User: The target is a coil containing protein from Sporomusaceae: MSTKLTVPDNPTPAQLQYLLSVCSNEMARLGDIVAGYKQDSATKAIRLKRAQARATVKYKGQGNVDYIKALVEIDEDVIAAVDLLDYAEGVYILAKAELDGYDAQFVALRKIAEIRKQEMRSLNG

The starting design is a 76-residue minibinder: SISDANLARILKAIAIILKQIANGKAKANIEETLEKVKSLSQKYKKELEEEPDPNMVLMKRIEKNLAEAEKQLAEV

This is the structural model for those sequences.
């Protein structure tokens, strides 16, 4: 769990407004980053498929179909494409986890604000 | 950096080669292919050992299966 905020025990309305604003701004910023990393992962997956296809043609005639698959698995262009895809997926996962952390905090803070609002209505009634 | 996905691909390649040898389907280039796998494995092992607290589980499996492939090829 990746949370960036410490929530005080009885937060004032001003403290809640500030914390909600920080979460909202971080979610907007991270949303753009996560989308970019997801697109990069998709690009790297396409490049891997293309590298595999080129390697399959490169090794045509060197053995049966299964043996050619072994050659493709260790092909240097295929390995390089796998490394790039793995890195792209890794940075996406980390950014998504951070975004999800702020989203969870935003939801929790909004619930605290609603509970406080309902409590004030009950006292005035 | 070293990816577990590429180590797993090396393991898959070795498994295919072992199956080819066991089924009597070894081809003229299989010794050359094993040397390529061995060289690649050694490169990755060196890079992996340069990391702090490296996870060597997949590399140890690769080395074990490479040794088995070399042994079986020598018996053919």
């Amino acid at each position: 769990m990746s949370t960036k905020l410490t929530v005080p025990d009885n937060p004032t309305p001003a403290q809640l407004q500030y914390l909600l604003s920080v979460c909202s701004n971080e979610m907007a910023r991270l949303g753009d980053i996560v989308a970019g990393y997801k697109q990069d992962s998709a690009t790297k997956a396409i490049r891997l498929k293309r590298a595999q296809a080129r390697a399959t043609v490169k090794y045509k005639g060197q053995g049966n179909v299964d043996y050619i698959k072994a050659l493709v698995e260790i092909d240097e262009d295929v390995i390089a494409a796998v490394d790039l895809l793995d890195y792209a997926e890794g940075v996406y996962i980390l950014a998504k986890a951070e975004l999800d952390g702020y989203d969870a905090q935003f939801v929790a803070l909004r619930k605290i604000a609603e509970i406080r609002k309902q409590e004030m209505r009950s006292l005035n009634g | 950096s070293i990816s577990d996905a590429n180590l797993a691909r090396i393991l898959k390649a070795i498994a295919i080669i072992l199956k080819q040898i066991a089924n009597g389907k070894a081809k003229a280039n299989i010794e050359e292919t094993l040397e390529k796998v061995k060289s690649l494995s050694q490169k990755y092992k060196k890079e992996l050992e340069e990391e702090p607290d490296p996870n060597m589980v997949l590399m140890k499996r690769i080395e074990k299966n490479l040794a088995e492939a070399e042994k079986q090829l020598a018996e053919v």

Where do they meet?

Reply: The binder's first two helices lie against a largely helical site, where the target's Y67, A70, L71, I74, I79 and V82 offer hydrophobic surface beside the acidic D66, E73, D83 and D86. All structures and binding outcomes here are predictions from modeled complexes, not measurements.

User: Tell me whether the binder gains or loses predicted affinity with V37->A.

Reply: It is predicted to lose affinity. V37, on helix 2, rests against the target's I74, which alanine may be too short to reach. The variant has no reliable pose to confirm this.

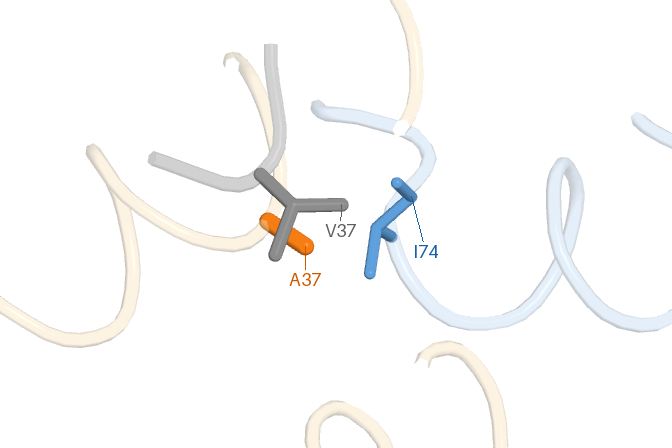
V37->A beside the target's I74, with the old side chain gray, the new one orange and target residues blue. Each close-up shows one of several predicted models, with close polar atoms joined by dashes; the discussion ignores those that don't recur across predictions.

User: Is the L40->R variant expected to bind less well than the baseline?

Reply: Yes, it is predicted to bind more weakly. L40, also on helix 2, touches the target's I74 and I79. Arginine's placement is uncertain, but a charge probably suits this greasy patch poorly.

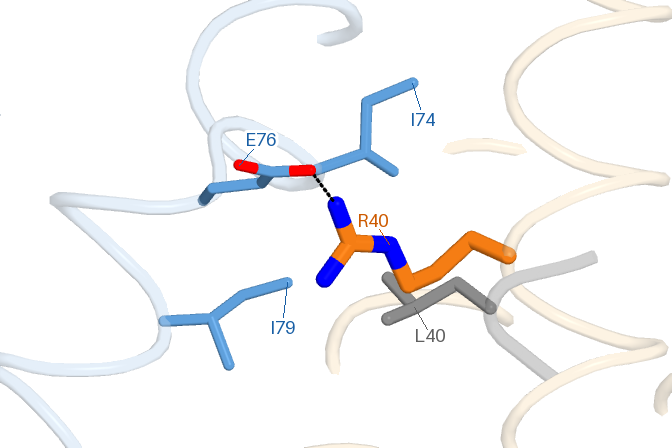
L40->R with the target's I74, E76 and I79.

User: Weaker or stronger: the binder with R9->F?

Reply: Weaker, by prediction. R9, on helix 1, lies against the target's V82 and forms a salt bridge with its E73. Phenylalanine cannot pair with that acid, a likely cause, though the variant's pose is unresolved.

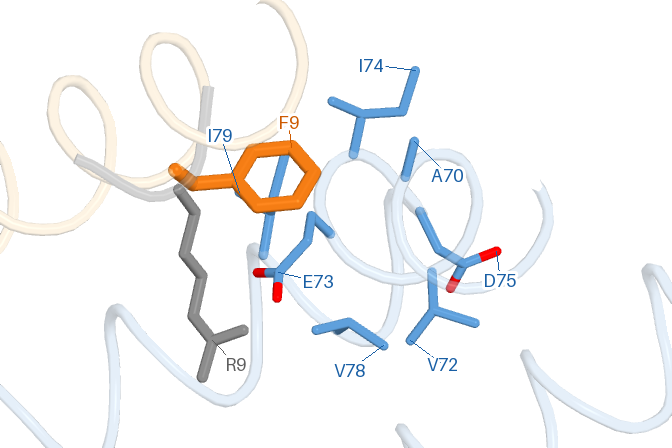
R9->F laid onto the earlier pose, near target residues including E73, I74 and I79.

User: Explain whether I16->H gains or loses computed affinity.

Reply: It loses predicted affinity. I16, on helix 1, fits against the target's D66, K69 and A70. No dependable pose emerges for histidine, whose polar ring may fit there less snugly.

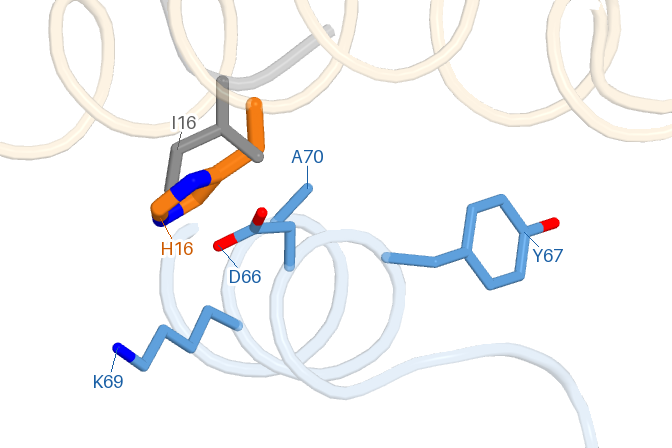
I16->H with the target's D66, Y67, K69 and A70.

User: What's the modeled effect of N65->L on binding?

Reply: Positive, and the predicted gain is large. Neither side chain at this helix 3 position keeps contact with the target, yet the pose shifts. The binder's N6 leaves the target's I79 and V82 and gains a hydrogen bond to D86, while the binder's I10 meets I79 and its A13 meets E73. Leucine favors helices more than asparagine does, so it may act by steadying the fold. This variant becomes the baseline.

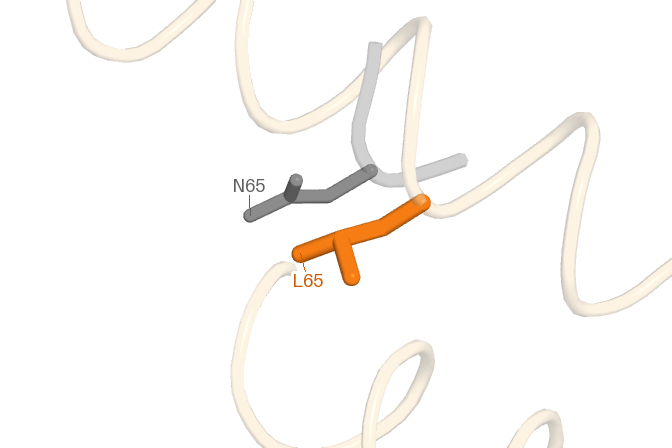
N65->L with the old binder laid onto the new pose, and no target residue close enough to draw.

User: Tell me whether N6->H gains or loses predicted affinity.

Reply: It loses a great deal in the prediction. On helix 1, N6 hydrogen-bonds to the target's D86; histidine instead bonds to D83 and leans on V82. The pose moves, and although the binder's K12 and I16 gain contacts, its I10, A13 and I17 lose theirs with the target's I79, E73 and Y67, respectively. The ring seems to unseat the helix.

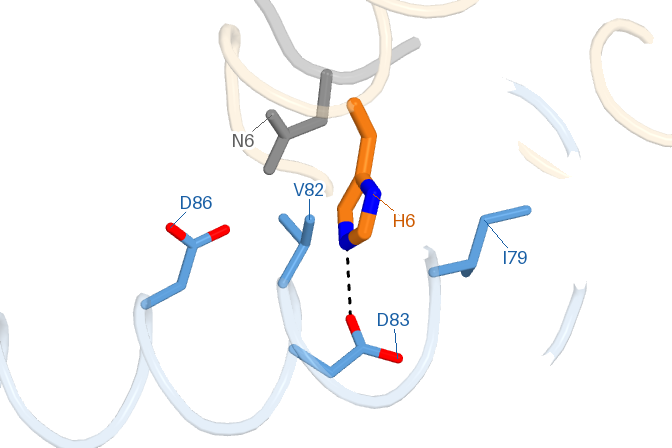
N6->H with the target's I79, V82, D83 and D86.

User: Is K36->E predicted to give weaker binding?

Reply: Yes, the predicted binding is much weaker. K36, on helix 2, hydrogen-bonds to the target's Y59, lies along I74 and forms a salt bridge with E76. Glutamate would presumably repel E76, though the variant cannot be placed with confidence.

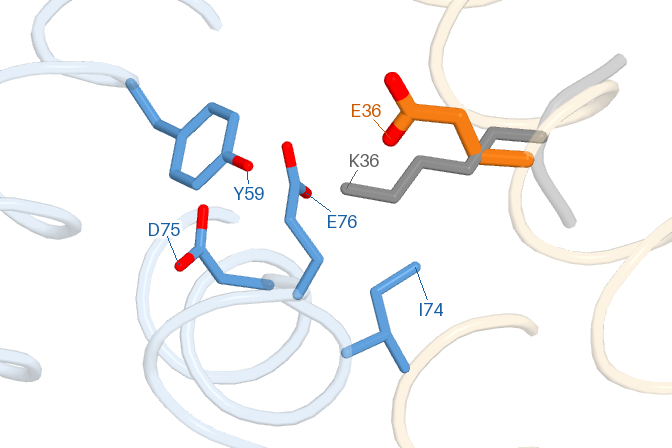
K36->E laid onto the earlier pose, with the target's Y59, I74, D75 and E76.

User: Weaker or stronger: I17->V?

Reply: Far weaker, as modeled. I17, on helix 1, nestles among the target's Y67, A70, L71 and I74. Valine is only one carbon smaller, which suggests this hollow needs filling completely, but there is no trustworthy pose to check.

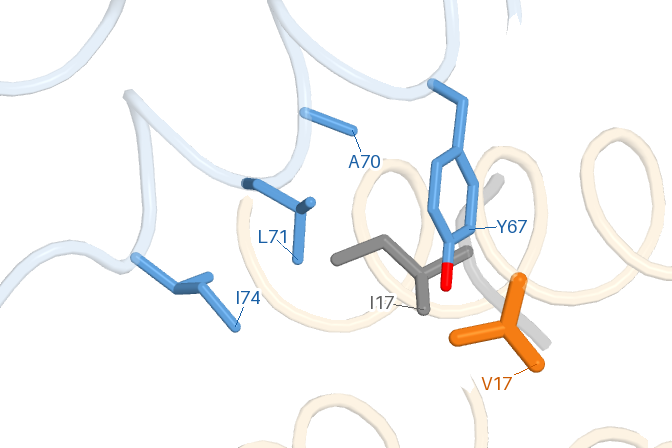
I17->V laid onto the earlier pose, with the target's Y67, A70, L71 and I74.

User: Explain whether the binder gains or loses computed affinity with A67->K.

Reply: It gains predicted affinity. Neither residue at this helix 3 position holds a contact with the target, so contacts don't explain it. Added positive charge may complement the acidic site from a distance. K67 joins L65 in the baseline.

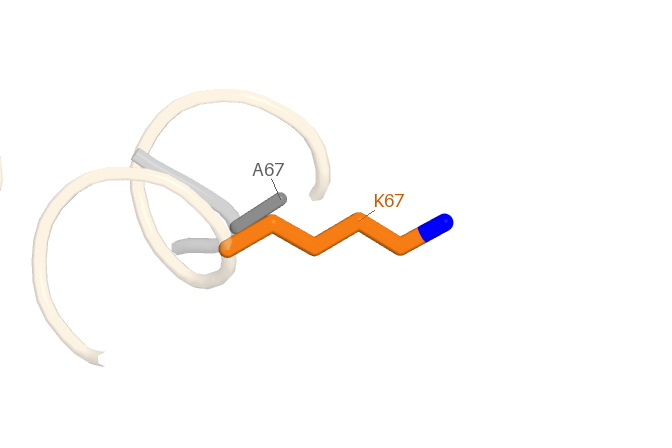
A67->K, with no target residue close enough to draw.

User: On this baseline, what's the effect of N6->H?

Reply: Negative, and again the predicted loss is large. The binder's N6 still hydrogen-bonds to the target's D86, while this time histidine yields no credible pose. Both rounds suggest the compact amide fits better.

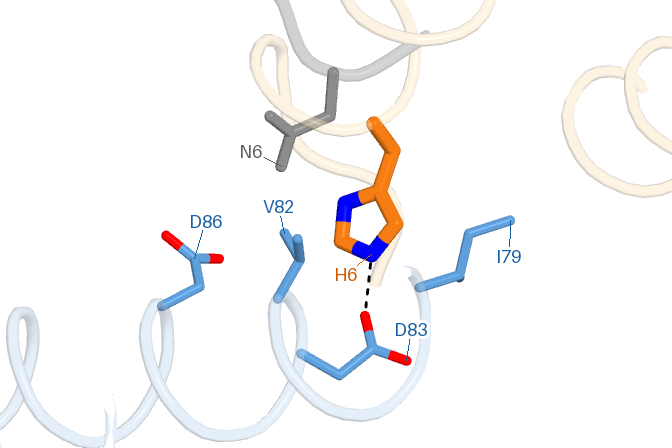
N6->H on the updated baseline, with the target's I79, V82, D83 and D86.

User: Tell me whether A26->H gains or loses predicted affinity.

Reply: It is expected to lose affinity. Position 26, in the loop after helix 1, touches the target's Y67 with either side chain, so the contacts leave this unexplained. A bulky polar ring may suit the loop poorly.

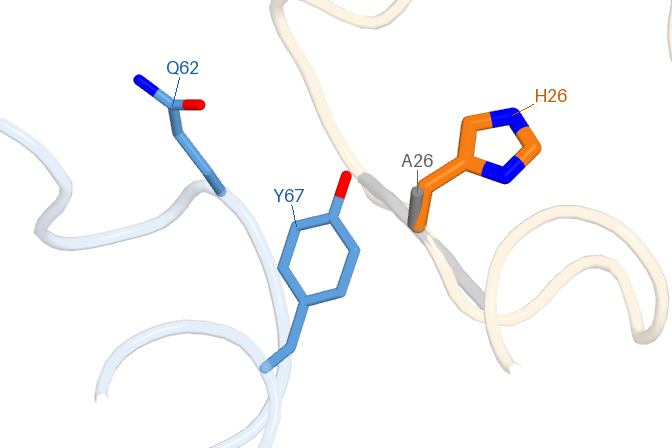
A26->H with the target's Q62 and Y67.

User: Is the K36->R variant expected to bind less well than the baseline?

Reply: No, comparable binding is predicted. Arginine trades lysine's contacts with the target's Y59, I74 and E76 for a hydrogen bond to the I74 backbone. Given the glutamate result, positive charge may matter more than the exact partners. The baseline keeps K36.

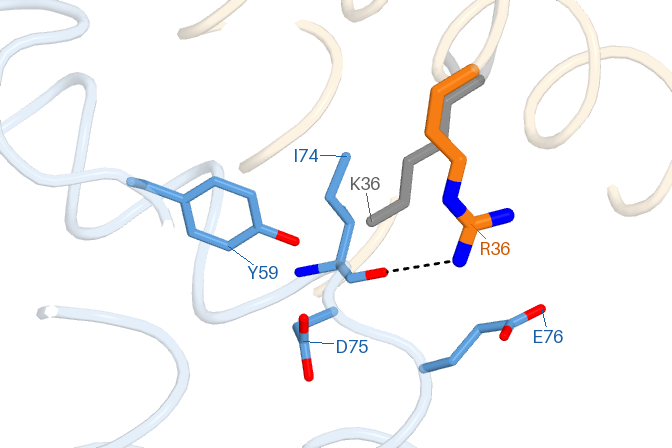
K36->R with the target's Y59, I74, D75 and E76.

User: Weaker or stronger: the binder with E31->K?

Reply: Stronger, by prediction. This helix 2 position makes no lasting target contact before or after. As with A67->K, the binder becomes more positive, so long-range attraction is a plausible but unproven cause. K31 is carried forward.

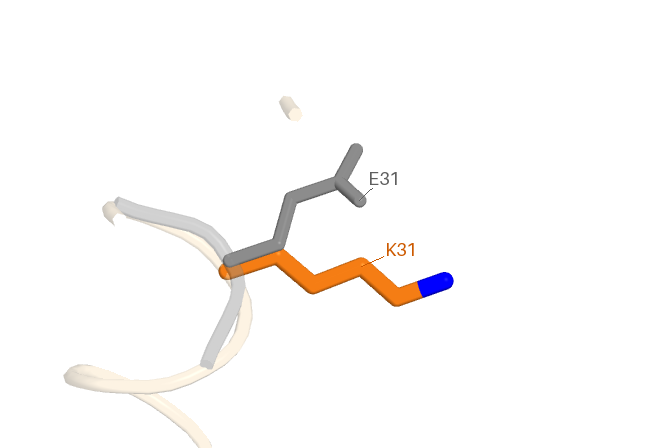
E31->K, with no target residue close enough to draw.

User: Explain whether Q20->M gains or loses computed affinity.

Reply: Neither; predicted affinity is conserved. Q20, on helix 1, hydrogen-bonds to the target's N64 and lies against Y67. Methionine gives up the bond, keeps Y67 and adds D66, apparently an even trade. Q20 stays.

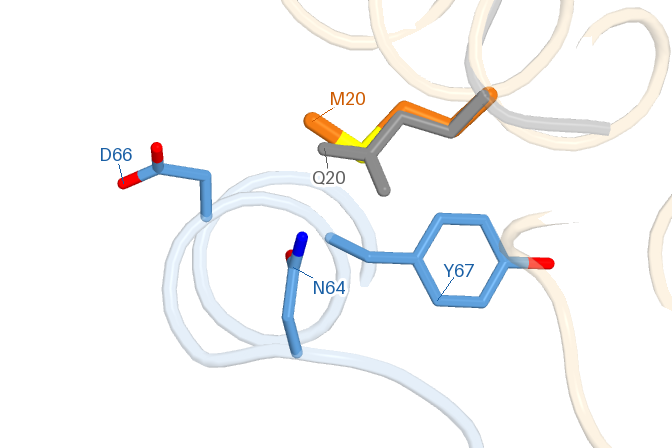
Q20->M with the target's N64, D66 and Y67.

User: What's the effect of A26->V?

Reply: Neutral, as modeled. Valine preserves the contact with the target's Y67, though the binder's I21 loses Y67 and its K27 stops nestling against the target's Q62 and G63. The loop seems to accept a small nonpolar residue better than histidine. A26 stays.

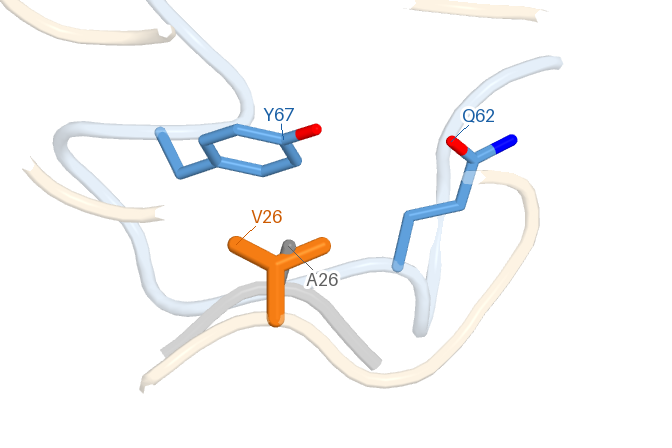
A26->V with the target's Q62 and Y67.

User: Tell me whether K25->L gains or loses predicted affinity.

Reply: Neither; computed affinity is about the same. K25, in that same loop, only grazes the target's Q62, G63 and N64, and leucine brushes G63 and N64, so little seems at stake. Losing a positive charge has no evident cost here, and the baseline stands.

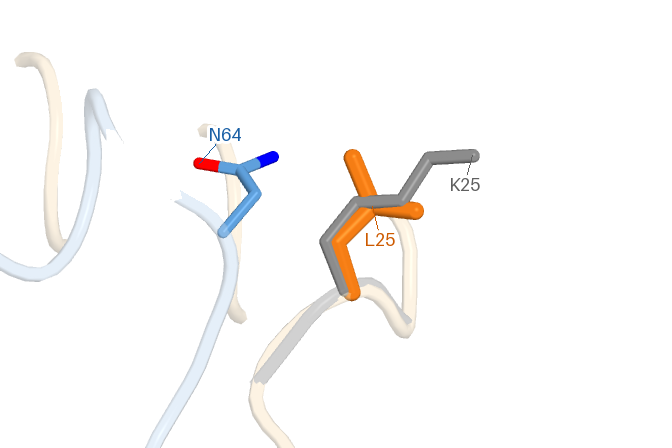
K25->L beside the target's N64.

User: Is Y44->F predicted to give weaker binding?

Reply: No, similar binding is expected. Y44, on helix 2, just skims the target's I79, and phenylalanine has no persistent contact. The hydroxyl appears dispensable, but the substitution is not kept.

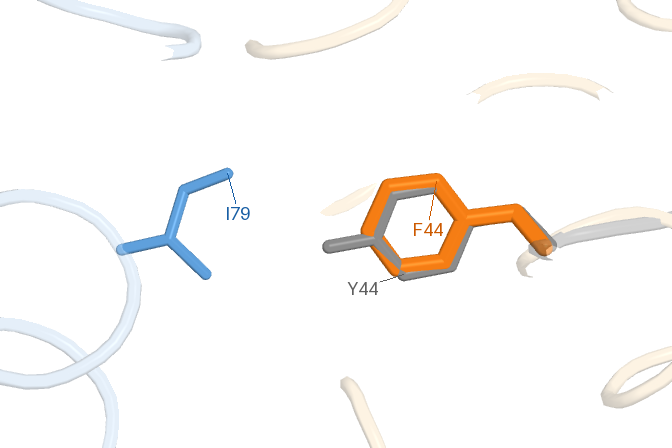
Y44->F beside the target's I79.

User: Weaker or stronger: Q20->Y?

Reply: Neither, in the prediction. Tyrosine rests against the target's N64 and Y67 without glutamine's hydrogen bond to N64. As with methionine, covering Y67 seems to be enough. The baseline keeps Q20.

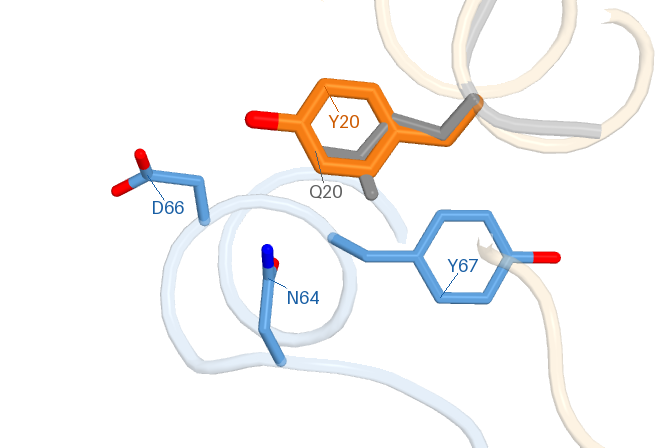
Q20->Y with the target's N64, D66 and Y67.

User: Which design is best overall?

Reply: The one carrying N65->L, A67->K and E31->K, none of which steadily touches the target. It is predicted to bind far better than the starting design, with a confidently modeled interface.

Its sequence is: SISDANLARILKAIAIILKQIANGKAKANIKETLEKVKSLSQKYKKELEEEPDPNMVLMKRIEKLLKEAEKQLAEV

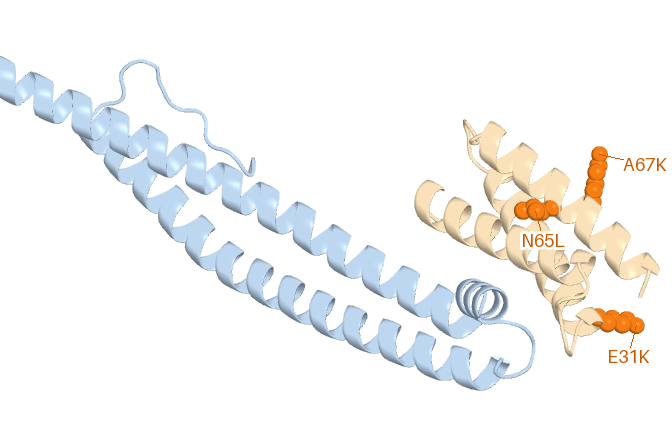
The whole final complex, target pale blue and binder pale orange, with side chains that differ from the start as orange spheres.

User: What does this target want from a binder?

Reply: The predictions favor a well-filled hydrophobic center: the binder's I17 among the target's Y67, A70, L71 and I74, its I16 on A70, and its L40 on I74 and I79. Around that, they favor asparagine at binder position 6 for the target's D86, arginine at 9 for E73, and lysine or arginine at 36 near E76. Binder position 20 accepts glutamine, methionine or tyrosine against the target's Y67, position 26 suits alanine or valine, and 25 and 44 tolerate the changes tried. Away from the interface, leucine at 65 and lysine at 31 and 67 are favored.

They disfavor shrinking the binder's I17 or V37, a charge at 40, an acid at 36, phenylalanine at 9, and histidine at 6, 16 or 26.